Scientist: The target is a DUF6916 domain-containing protein from an unclassified Rhodanobacter, possibly just one domain of it: MSYLELHHFLPHLNEIFASSYNDEPVAFILVEATPLGMTSASRQPFSLLFFCERAEVMPQSLYQLRHSIMGDFAIFMVPIARQANGFIYQAVFN

The starting binder is a nanobody: QVQLVETGGGLVQPGGSLRLSCTASGFTLEDYIATWYRQAPGKQRELVAVIGRDGSRTNYTDSVRGRFTISRDNTKNMVYLQMNSLKPEDTAVYYCNVVGLDSWGQGTQVTVSS

Predicted complex (target, then binder):
């Protein structure tokens, strides 16, 4: 997958994207996918929010994700909020 | 008081089936993405299945895809996990939860053994 666009993620809301952190498996749930700003001729910027259940936040980093249909890709995510049973991570595509 | 109660676990032979139920009280389950997790002895709790608020979107970890089905009945404030073609590696305590609440039930033990 060479380019990731908002329309690639929208069918997969509430779906599991597998990853790892410190050699342990982690699972991200895609909970939100939204456009950012105005659509341009070249690319629509967008935001993805992922939830991961954990006791401690994981750092902003490049995460290797695996999804049953979308395949394998790397995504840069930043923790942006604490939920009661985990954390929300944001990926922004420009 | 927010509470989640898991039931339906038991001892079953390989290839068998079980249906787990999760009863939510103290909150409206319909407002949340619901989940099932499992934890085998000596392992981290792992996400198994996810279902969206209205039940129309579901997803599964690879190891259970095609064998497990998550469903919900928002009028009864319940979530279910139908487990078919059970394998010994499915042996674990199963927990339901939702995204955004810090409340874990006791779980329900599933043991797949001959």
């Amino acid at each position: 997958m060479s380019y990731l666009e908002l329309h690639h993620f929208l069918p997969h809301l509430n779906e599991i994207f597998a990853s790892s952190y410190n050699d342990e498996p982690v699972a991200f749930i895609l909970v939100e996918a939204t456009p950012l700003g105005m659509t341009s001729a070249s690319r629509q910027p967008f935001s993805l929010l992922f939830f991961c259940e954990r006791a401690e936040v994981m750092p902003q980093s490049l995460y290797q994700l695996r999804h049953s249909i979308m395949g394998d890709f790397a995504i840069f995510m930043v923790p942006i909020a604490r939920q009661a049973n985990g954390f929300i991570y944001q990926a922004v595509f420009n | 008081q927010v509470q989640l109660v898991e039931t339906g676990g038991g001892l079953v032979q390989p290839g068998g089936s079980l249906r787990l139920s999760c009863t939510a009280s103290g909150f409206t389950l319909e407002d949340y993405i619901a989940t099932w997790y499992r934890q085998a002895p000596g392992k981290q709790r792992e996400l198994v299945a996810v279902i969206g608020r209205d039940g129309s979107r579901t997803n599964y970890t690879d190891s259970v895809r095609g064998r497990f089905t998550i469903s919900r009945d928002n009028t009864k404030n319940m979530v279910y996990l139908q487990m078919n073609s059970l394998k010994p590696e499915d042996t674990a305590v199963y927990y339901c939860n939702v995204v955004g609440l810090d409340s874990w039930g006791q779980g329900t033990q599933v043991t797949v053994s001959s």

Where does it sit?

Colleague: On a surface made mostly of strands, including the target's Asn14, Ile16, Ile29, Phe51 and Glu53, with Ala84 and Asn85 in an adjoining loop. Numbering is sequential along each chain, not an antibody scheme. All structures and binding effects here come from computer prediction, not laboratory measurement.

Scientist: Say whether Asn59→Tyr, in the binder's CDR2, hurts or helps binding.

Colleague: It is predicted to hurt badly. Asn59 rests against the target's Glu15 and hydrogen-bonds to the Ile16 backbone. With tyrosine, no reliable complex emerges, perhaps because the ring cannot fit so close to that strand.

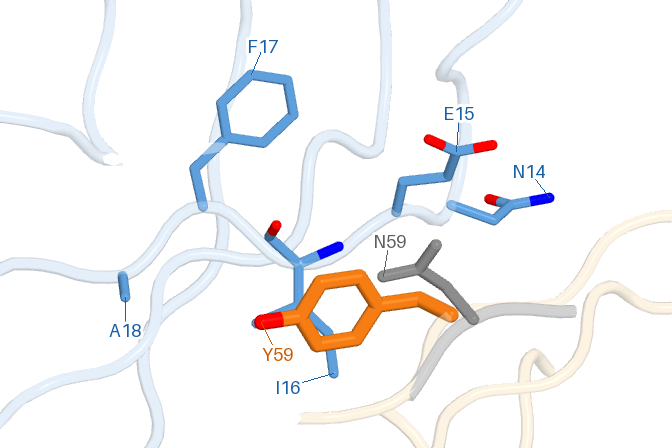
Asn59→Tyr overlaid on the earlier pose near target Glu15 and Ile16, with the old side chain gray, the new orange and target residues blue. Only one of the repeated predictions is pictured each time, with dashes for its possible hydrogen bonds; some don't hold up in repeat predictions, and the text doesn't count them.

Scientist: Might the Leu101→Ser variant, in CDR3, bind more poorly?

Colleague: Yes, much poorer binding is expected. Leu101 hydrogen-bonds through its backbone to the target's Asn85. Serine has the same backbone, yet the docking becomes uncertain, so a nonpolar side chain may help position the loop.

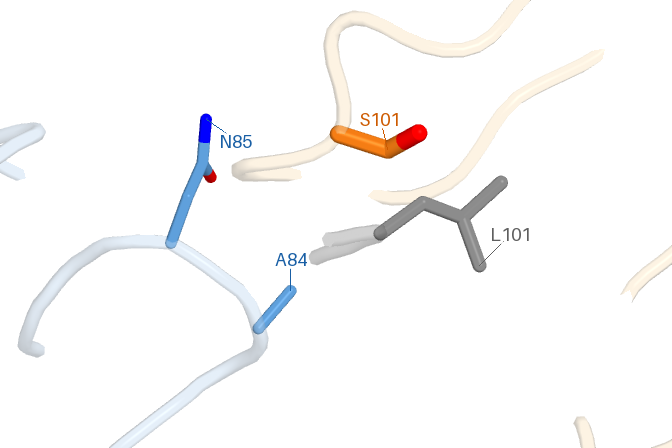
Leu101→Ser beside target Ala84 and Asn85.

Scientist: What does Glu30→Ser + Leu101→Ile do to the strength of the complex?

Colleague: It strengthens the modelled complex, and this variant becomes the working design. Position 30, in CDR1, makes no lasting target contact either way. Ile101 keeps the backbone bond to the target's Asn85, and the binder's Asp102 now touches Asn85 too. Neither replacement can take the credit alone.

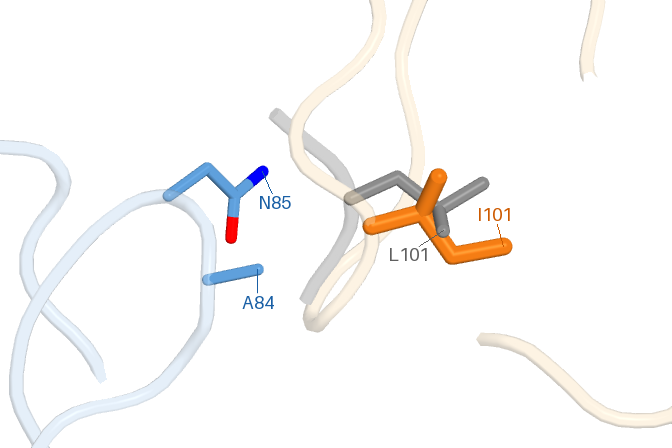
Leu101→Ile beside target Ala84 and Asn85.

Scientist: Should Asp102→Ser, in CDR3, be avoided?

Colleague: Yes, predicted binding drops. Aspartate lies against the target's Ala84 and Asn85, while serine contacts only Ala84. Serine also gives up the negative charge, which may matter.

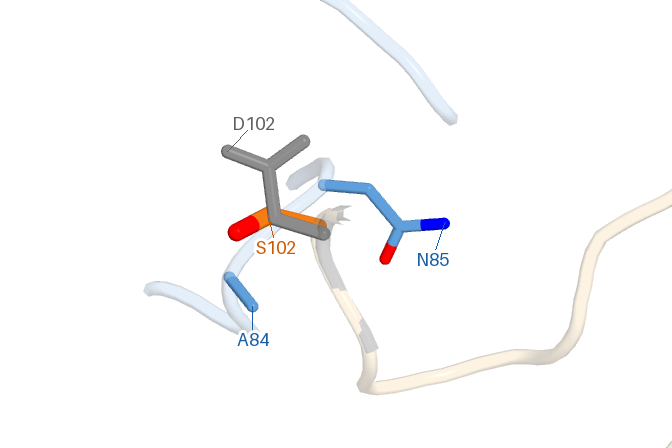
Asp102→Ser beside target Ala84 and Asn85.

Scientist: Consider Ile33→Asp + Asn97→Ser. Does it raise, lower or preserve binding?

Colleague: It lowers predicted binding sharply. Ile33, in CDR1, sits against the target's Asn14 and Val31, while Asn97, in CDR3, only grazes Asn85. The variant has no dependable placement. A charge beside nonpolar Val31 could be costly, but the two effects cannot be separated.

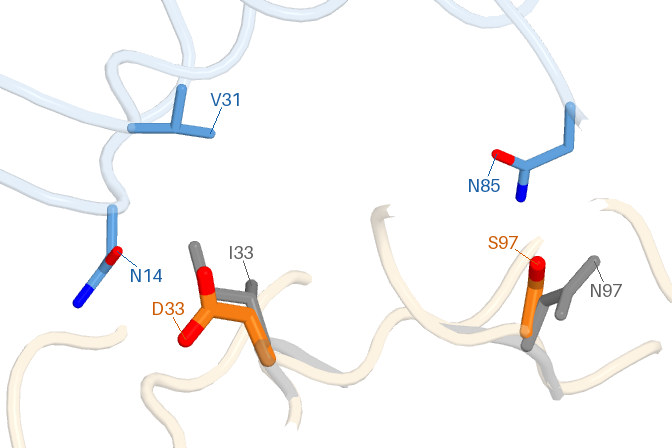
Ile33→Asp + Asn97→Ser overlaid on the earlier pose near target Asn14, Val31 and Asn85.

Scientist: Would Val50→Gln, in CDR2, tighten or loosen the grip?

Colleague: Loosen it greatly, by the prediction. Val50 nestles among the target's Asn14, Ile16 and Ile29. Glutamine yields no convincing complex, plausibly because it is too long and polar for this snug, largely hydrophobic spot.

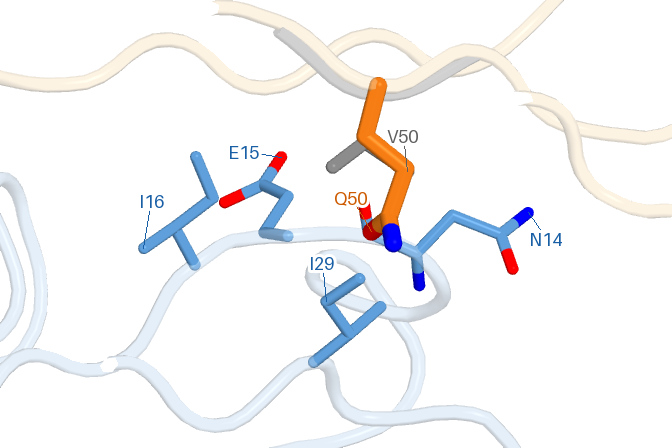
Val50→Gln overlaid on the earlier pose near target Asn14, Ile16 and Ile29.

Scientist: Does Val50→Phe hurt or help?

Colleague: It is expected to hurt severely. Valine's fit against the two target isoleucines gives way to an uncertain pose. Phenylalanine is hydrophobic, so size or shape seems to matter as well.

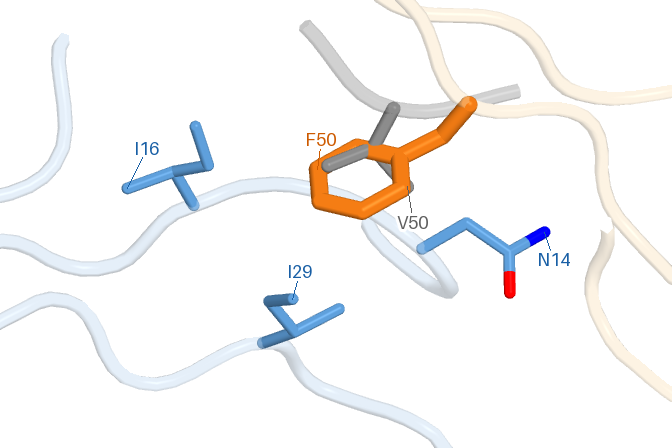
Val50→Phe beside target Asn14, Ile16 and Ile29.

Scientist: Might Gly100→Asn, in CDR3, bind more poorly?

Colleague: Yes, far weaker binding is predicted. Gly100 makes a backbone hydrogen bond to the target's Asn85, and with asparagine the binder finds no settled position. The loop may need glycine's flexibility, or lack room for a side chain.

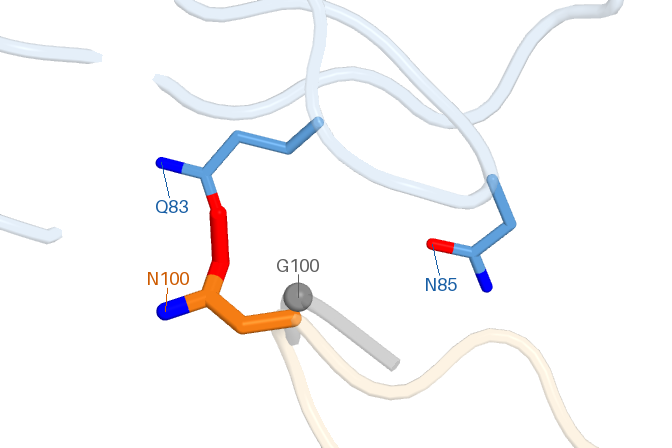
Gly100→Asn beside target Gln83 and Asn85.

Scientist: What does Asp102→Glu do to the complex?

Colleague: Nothing notable to its computed strength, so Asp102 stays. Glutamate keeps the contact with the target's Ala84 and loses the one with Asn85, as serine does. Its retained charge may be why it fares better than serine.

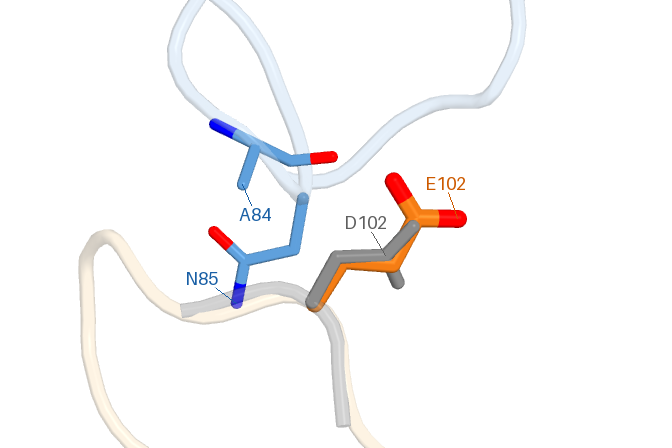
Asp102→Glu beside target Ala84 and Asn85.

Scientist: Should Ser30→Lys + Ile101→Leu be avoided?

Colleague: Yes, modelled binding falls. Lys30, like serine, has no consistent target contact. Leu101 keeps the backbone bond to the target's Asn85, but Asp102 no longer touches that residue. Isoleucine may suit the loop better, though lysine could equally be responsible.

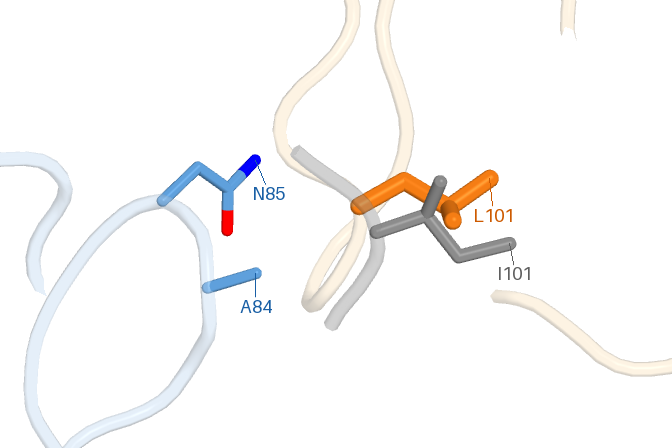
Ile101→Leu beside target Ala84 and Asn85.

Scientist: Does Asn97→Trp raise, lower or preserve binding?

Colleague: It lowers expected binding steeply. Asn97 only brushes the target's Asn85, but tryptophan leaves the whole arrangement in doubt. A large ring at the base of CDR3 may crowd the interface or displace the loop.

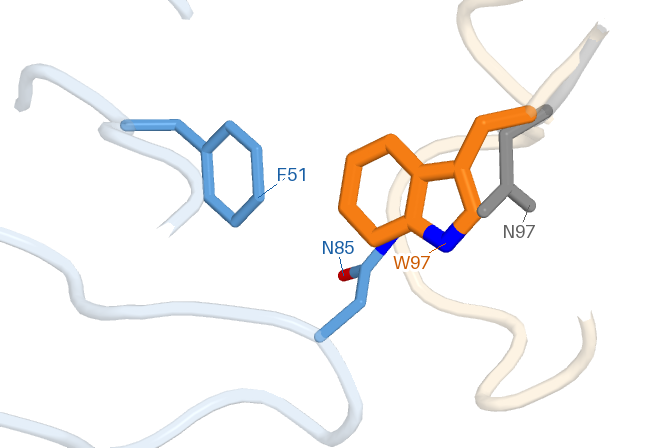
Asn97→Trp overlaid on the earlier pose near target Phe51 and Asn85.

Scientist: Would Asn59→Glu tighten or loosen the grip?

Colleague: The prediction is a much looser grip. Asn59 here touches the target's Glu15 and Ile16 and bonds to the latter's backbone. Glutamate gives no trustworthy pose. Like tyrosine it is larger, and it may also repel Glu15.

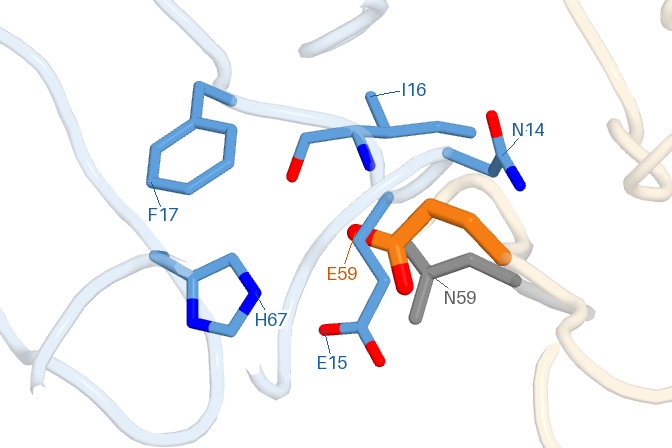
Asn59→Glu overlaid on the earlier pose near target Glu15 and Ile16.

Scientist: Say whether Asp102→Asn hurts or helps.

Colleague: It hurts predicted binding, although asparagine keeps both contacts, with the target's Ala84 and Asn85. Taken with serine and glutamate, that suggests negative charge matters here, but the contacts do not show why.

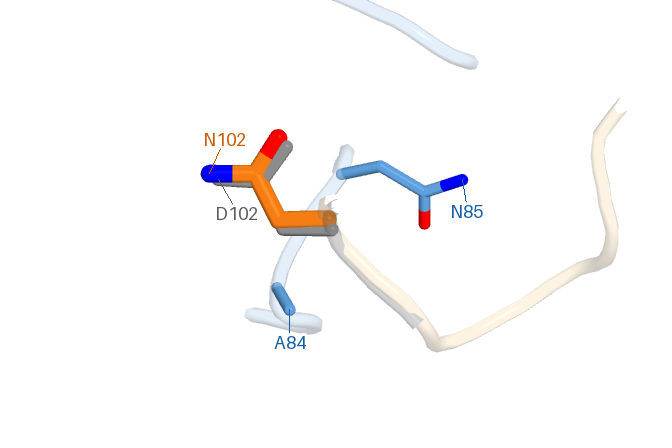
Asp102→Asn beside target Ala84 and Asn85.

Scientist: Might Arg57→Trp, in CDR2, bind more poorly?

Colleague: Yes, a large loss is expected. Arg57 lies along the target's Leu13 and hydrogen-bonds to the Pro11 backbone. Tryptophan produces no clear binding mode, probably because a rigid ring cannot match arginine's reach toward backbone carbonyls.

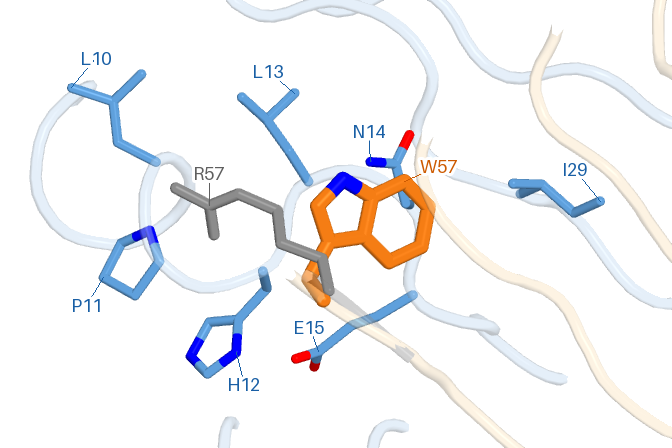
Arg57→Trp overlaid on the earlier pose near target Leu10, Pro11 and Leu13.

Scientist: What does Ile101→Val do to the complex?

Colleague: Its predicted strength barely changes, and Ile101 stays. Valine, also nonpolar and beta-branched, keeps the backbone bond to the target's Asn85. Asp102 loses its contact with Asn85, which again looks dispensable.

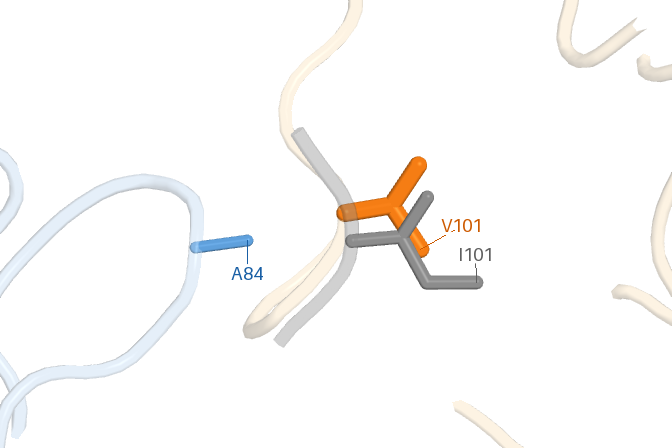
Ile101→Val beside target Ala84.

Scientist: Should Ile101→Thr be avoided?

Colleague: Yes, computed binding drops heavily. The pose, with its backbone bond to the target's Asn85, is no longer dependable. Threonine is shaped like valine but has a hydroxyl in place of a methyl, so polarity is the likely problem, as with serine.

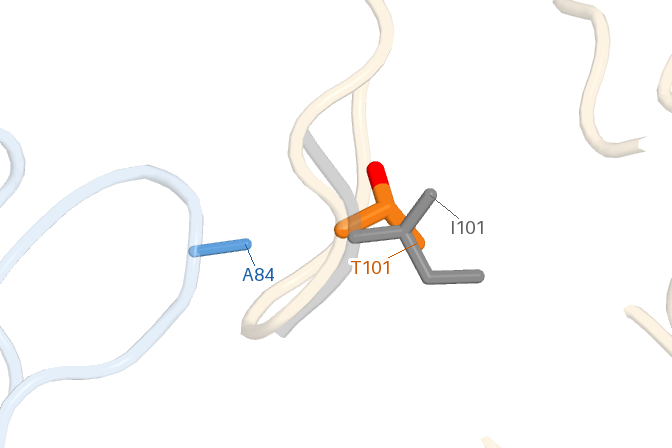
Ile101→Thr beside target Ala84.

Scientist: Consider Val99→Ile, in CDR3. Does it raise, lower or preserve binding?

Colleague: It raises predicted binding and joins the working design. Valine contacts the target's Phe51, while isoleucine reaches both Phe51 and Ile29. The extra carbon probably fills out this hydrophobic patch.

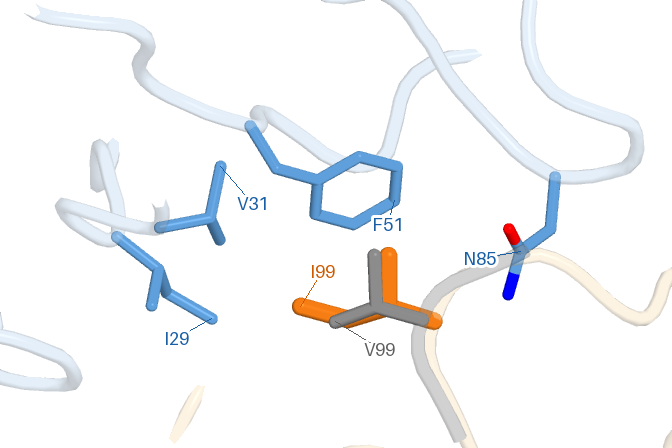
Val99→Ile beside target Ile29 and Phe51.

Scientist: Would Asn59→Gly tighten or loosen the grip?

Colleague: It is predicted to tighten it greatly, and is carried forward. Glycine gives up the hydrogen bond to the target's Ile16 and only skims Asn14, Glu15 and Ile16. Meanwhile, the binder's Arg57 gains a bond to the backbone of target Leu10. Removing the side chain may let CDR2 settle more comfortably, which fits the losses with tyrosine and glutamate.

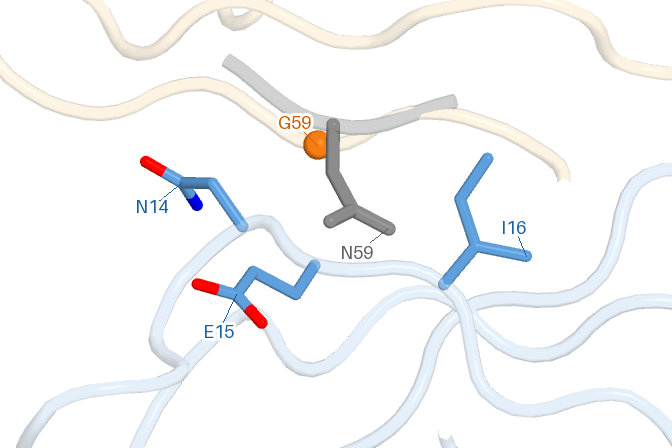
Asn59→Gly beside target Asn14, Glu15 and Ile16.

Scientist: Does Thr58→Phe + Asp102→Asn hurt or help?

Colleague: It hurts badly in the prediction, so neither is kept. Thr58, in CDR2, lightly touches the target's Asn14 and Glu15, and Asp102 rests on Ala84. The variant has no credible pose. Asp102→Asn alone is unfavorable in an earlier design, and phenylalanine may add crowding, but their shares are unknown.

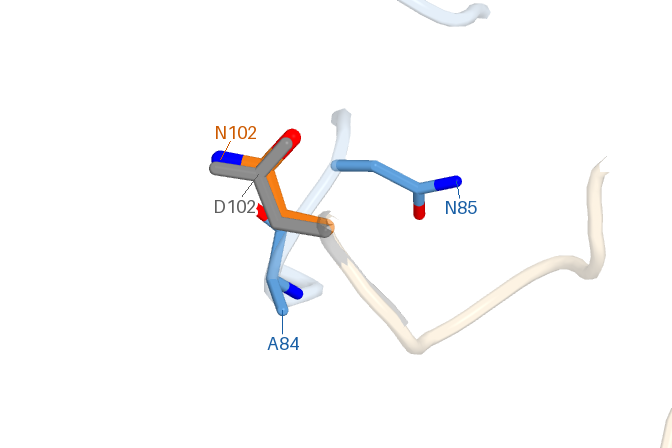
Asp102→Asn overlaid on the earlier pose near target Ala84 and Asn85.

Scientist: Which design comes out best?

Colleague: The one carrying Glu30→Ser + Asn59→Gly + Val99→Ile + Leu101→Ile, which has a confidently modelled interface and is predicted to bind far better than the start: QVQLVETGGGLVQPGGSLRLSCTASGFTLSDYIATWYRQAPGKQRELVAVIGRDGSRTGYTDSVRGRFTISRDNTKNMVYLQMNSLKPEDTAVYYCNVIGIDSWGQGTQVTVSS

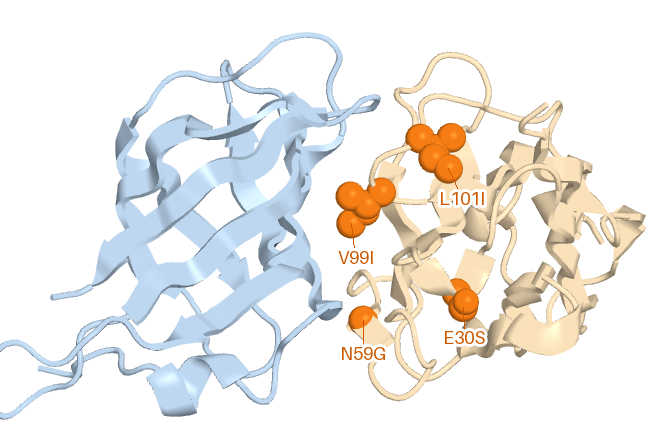
The final complex, with the target pale blue, the binder pale orange and side chains that differ from the start as orange spheres.

Scientist: So what does this target want from a binder?

Colleague: The predictions favor closely fitted aliphatic side chains on its hydrophobic strands. The binder's Leu47 and Val50 cover the target's Ile16 and Ile29, Ile33 meets Val31, and Ile99 meets Phe51. In CDR2, they favor glycine at 59 and arginine at 57, which reaches the target's backbone.

In CDR3, the backbones of Val98, Gly100 and Ile101 hold the target's Asn85. The favored choices are glycine at 100, isoleucine or valine at 101, and an acidic residue at 102. In the framework, Arg45 forms a salt bridge with the target's Glu53, which Tyr37 and Trp104 also contact, though no variant tests these.

The predictions disfavor aromatic rings at binder positions 50, 57, 59 and 97, polar side chains at 50 and 101, glutamate at 59, and losing the charge at 102.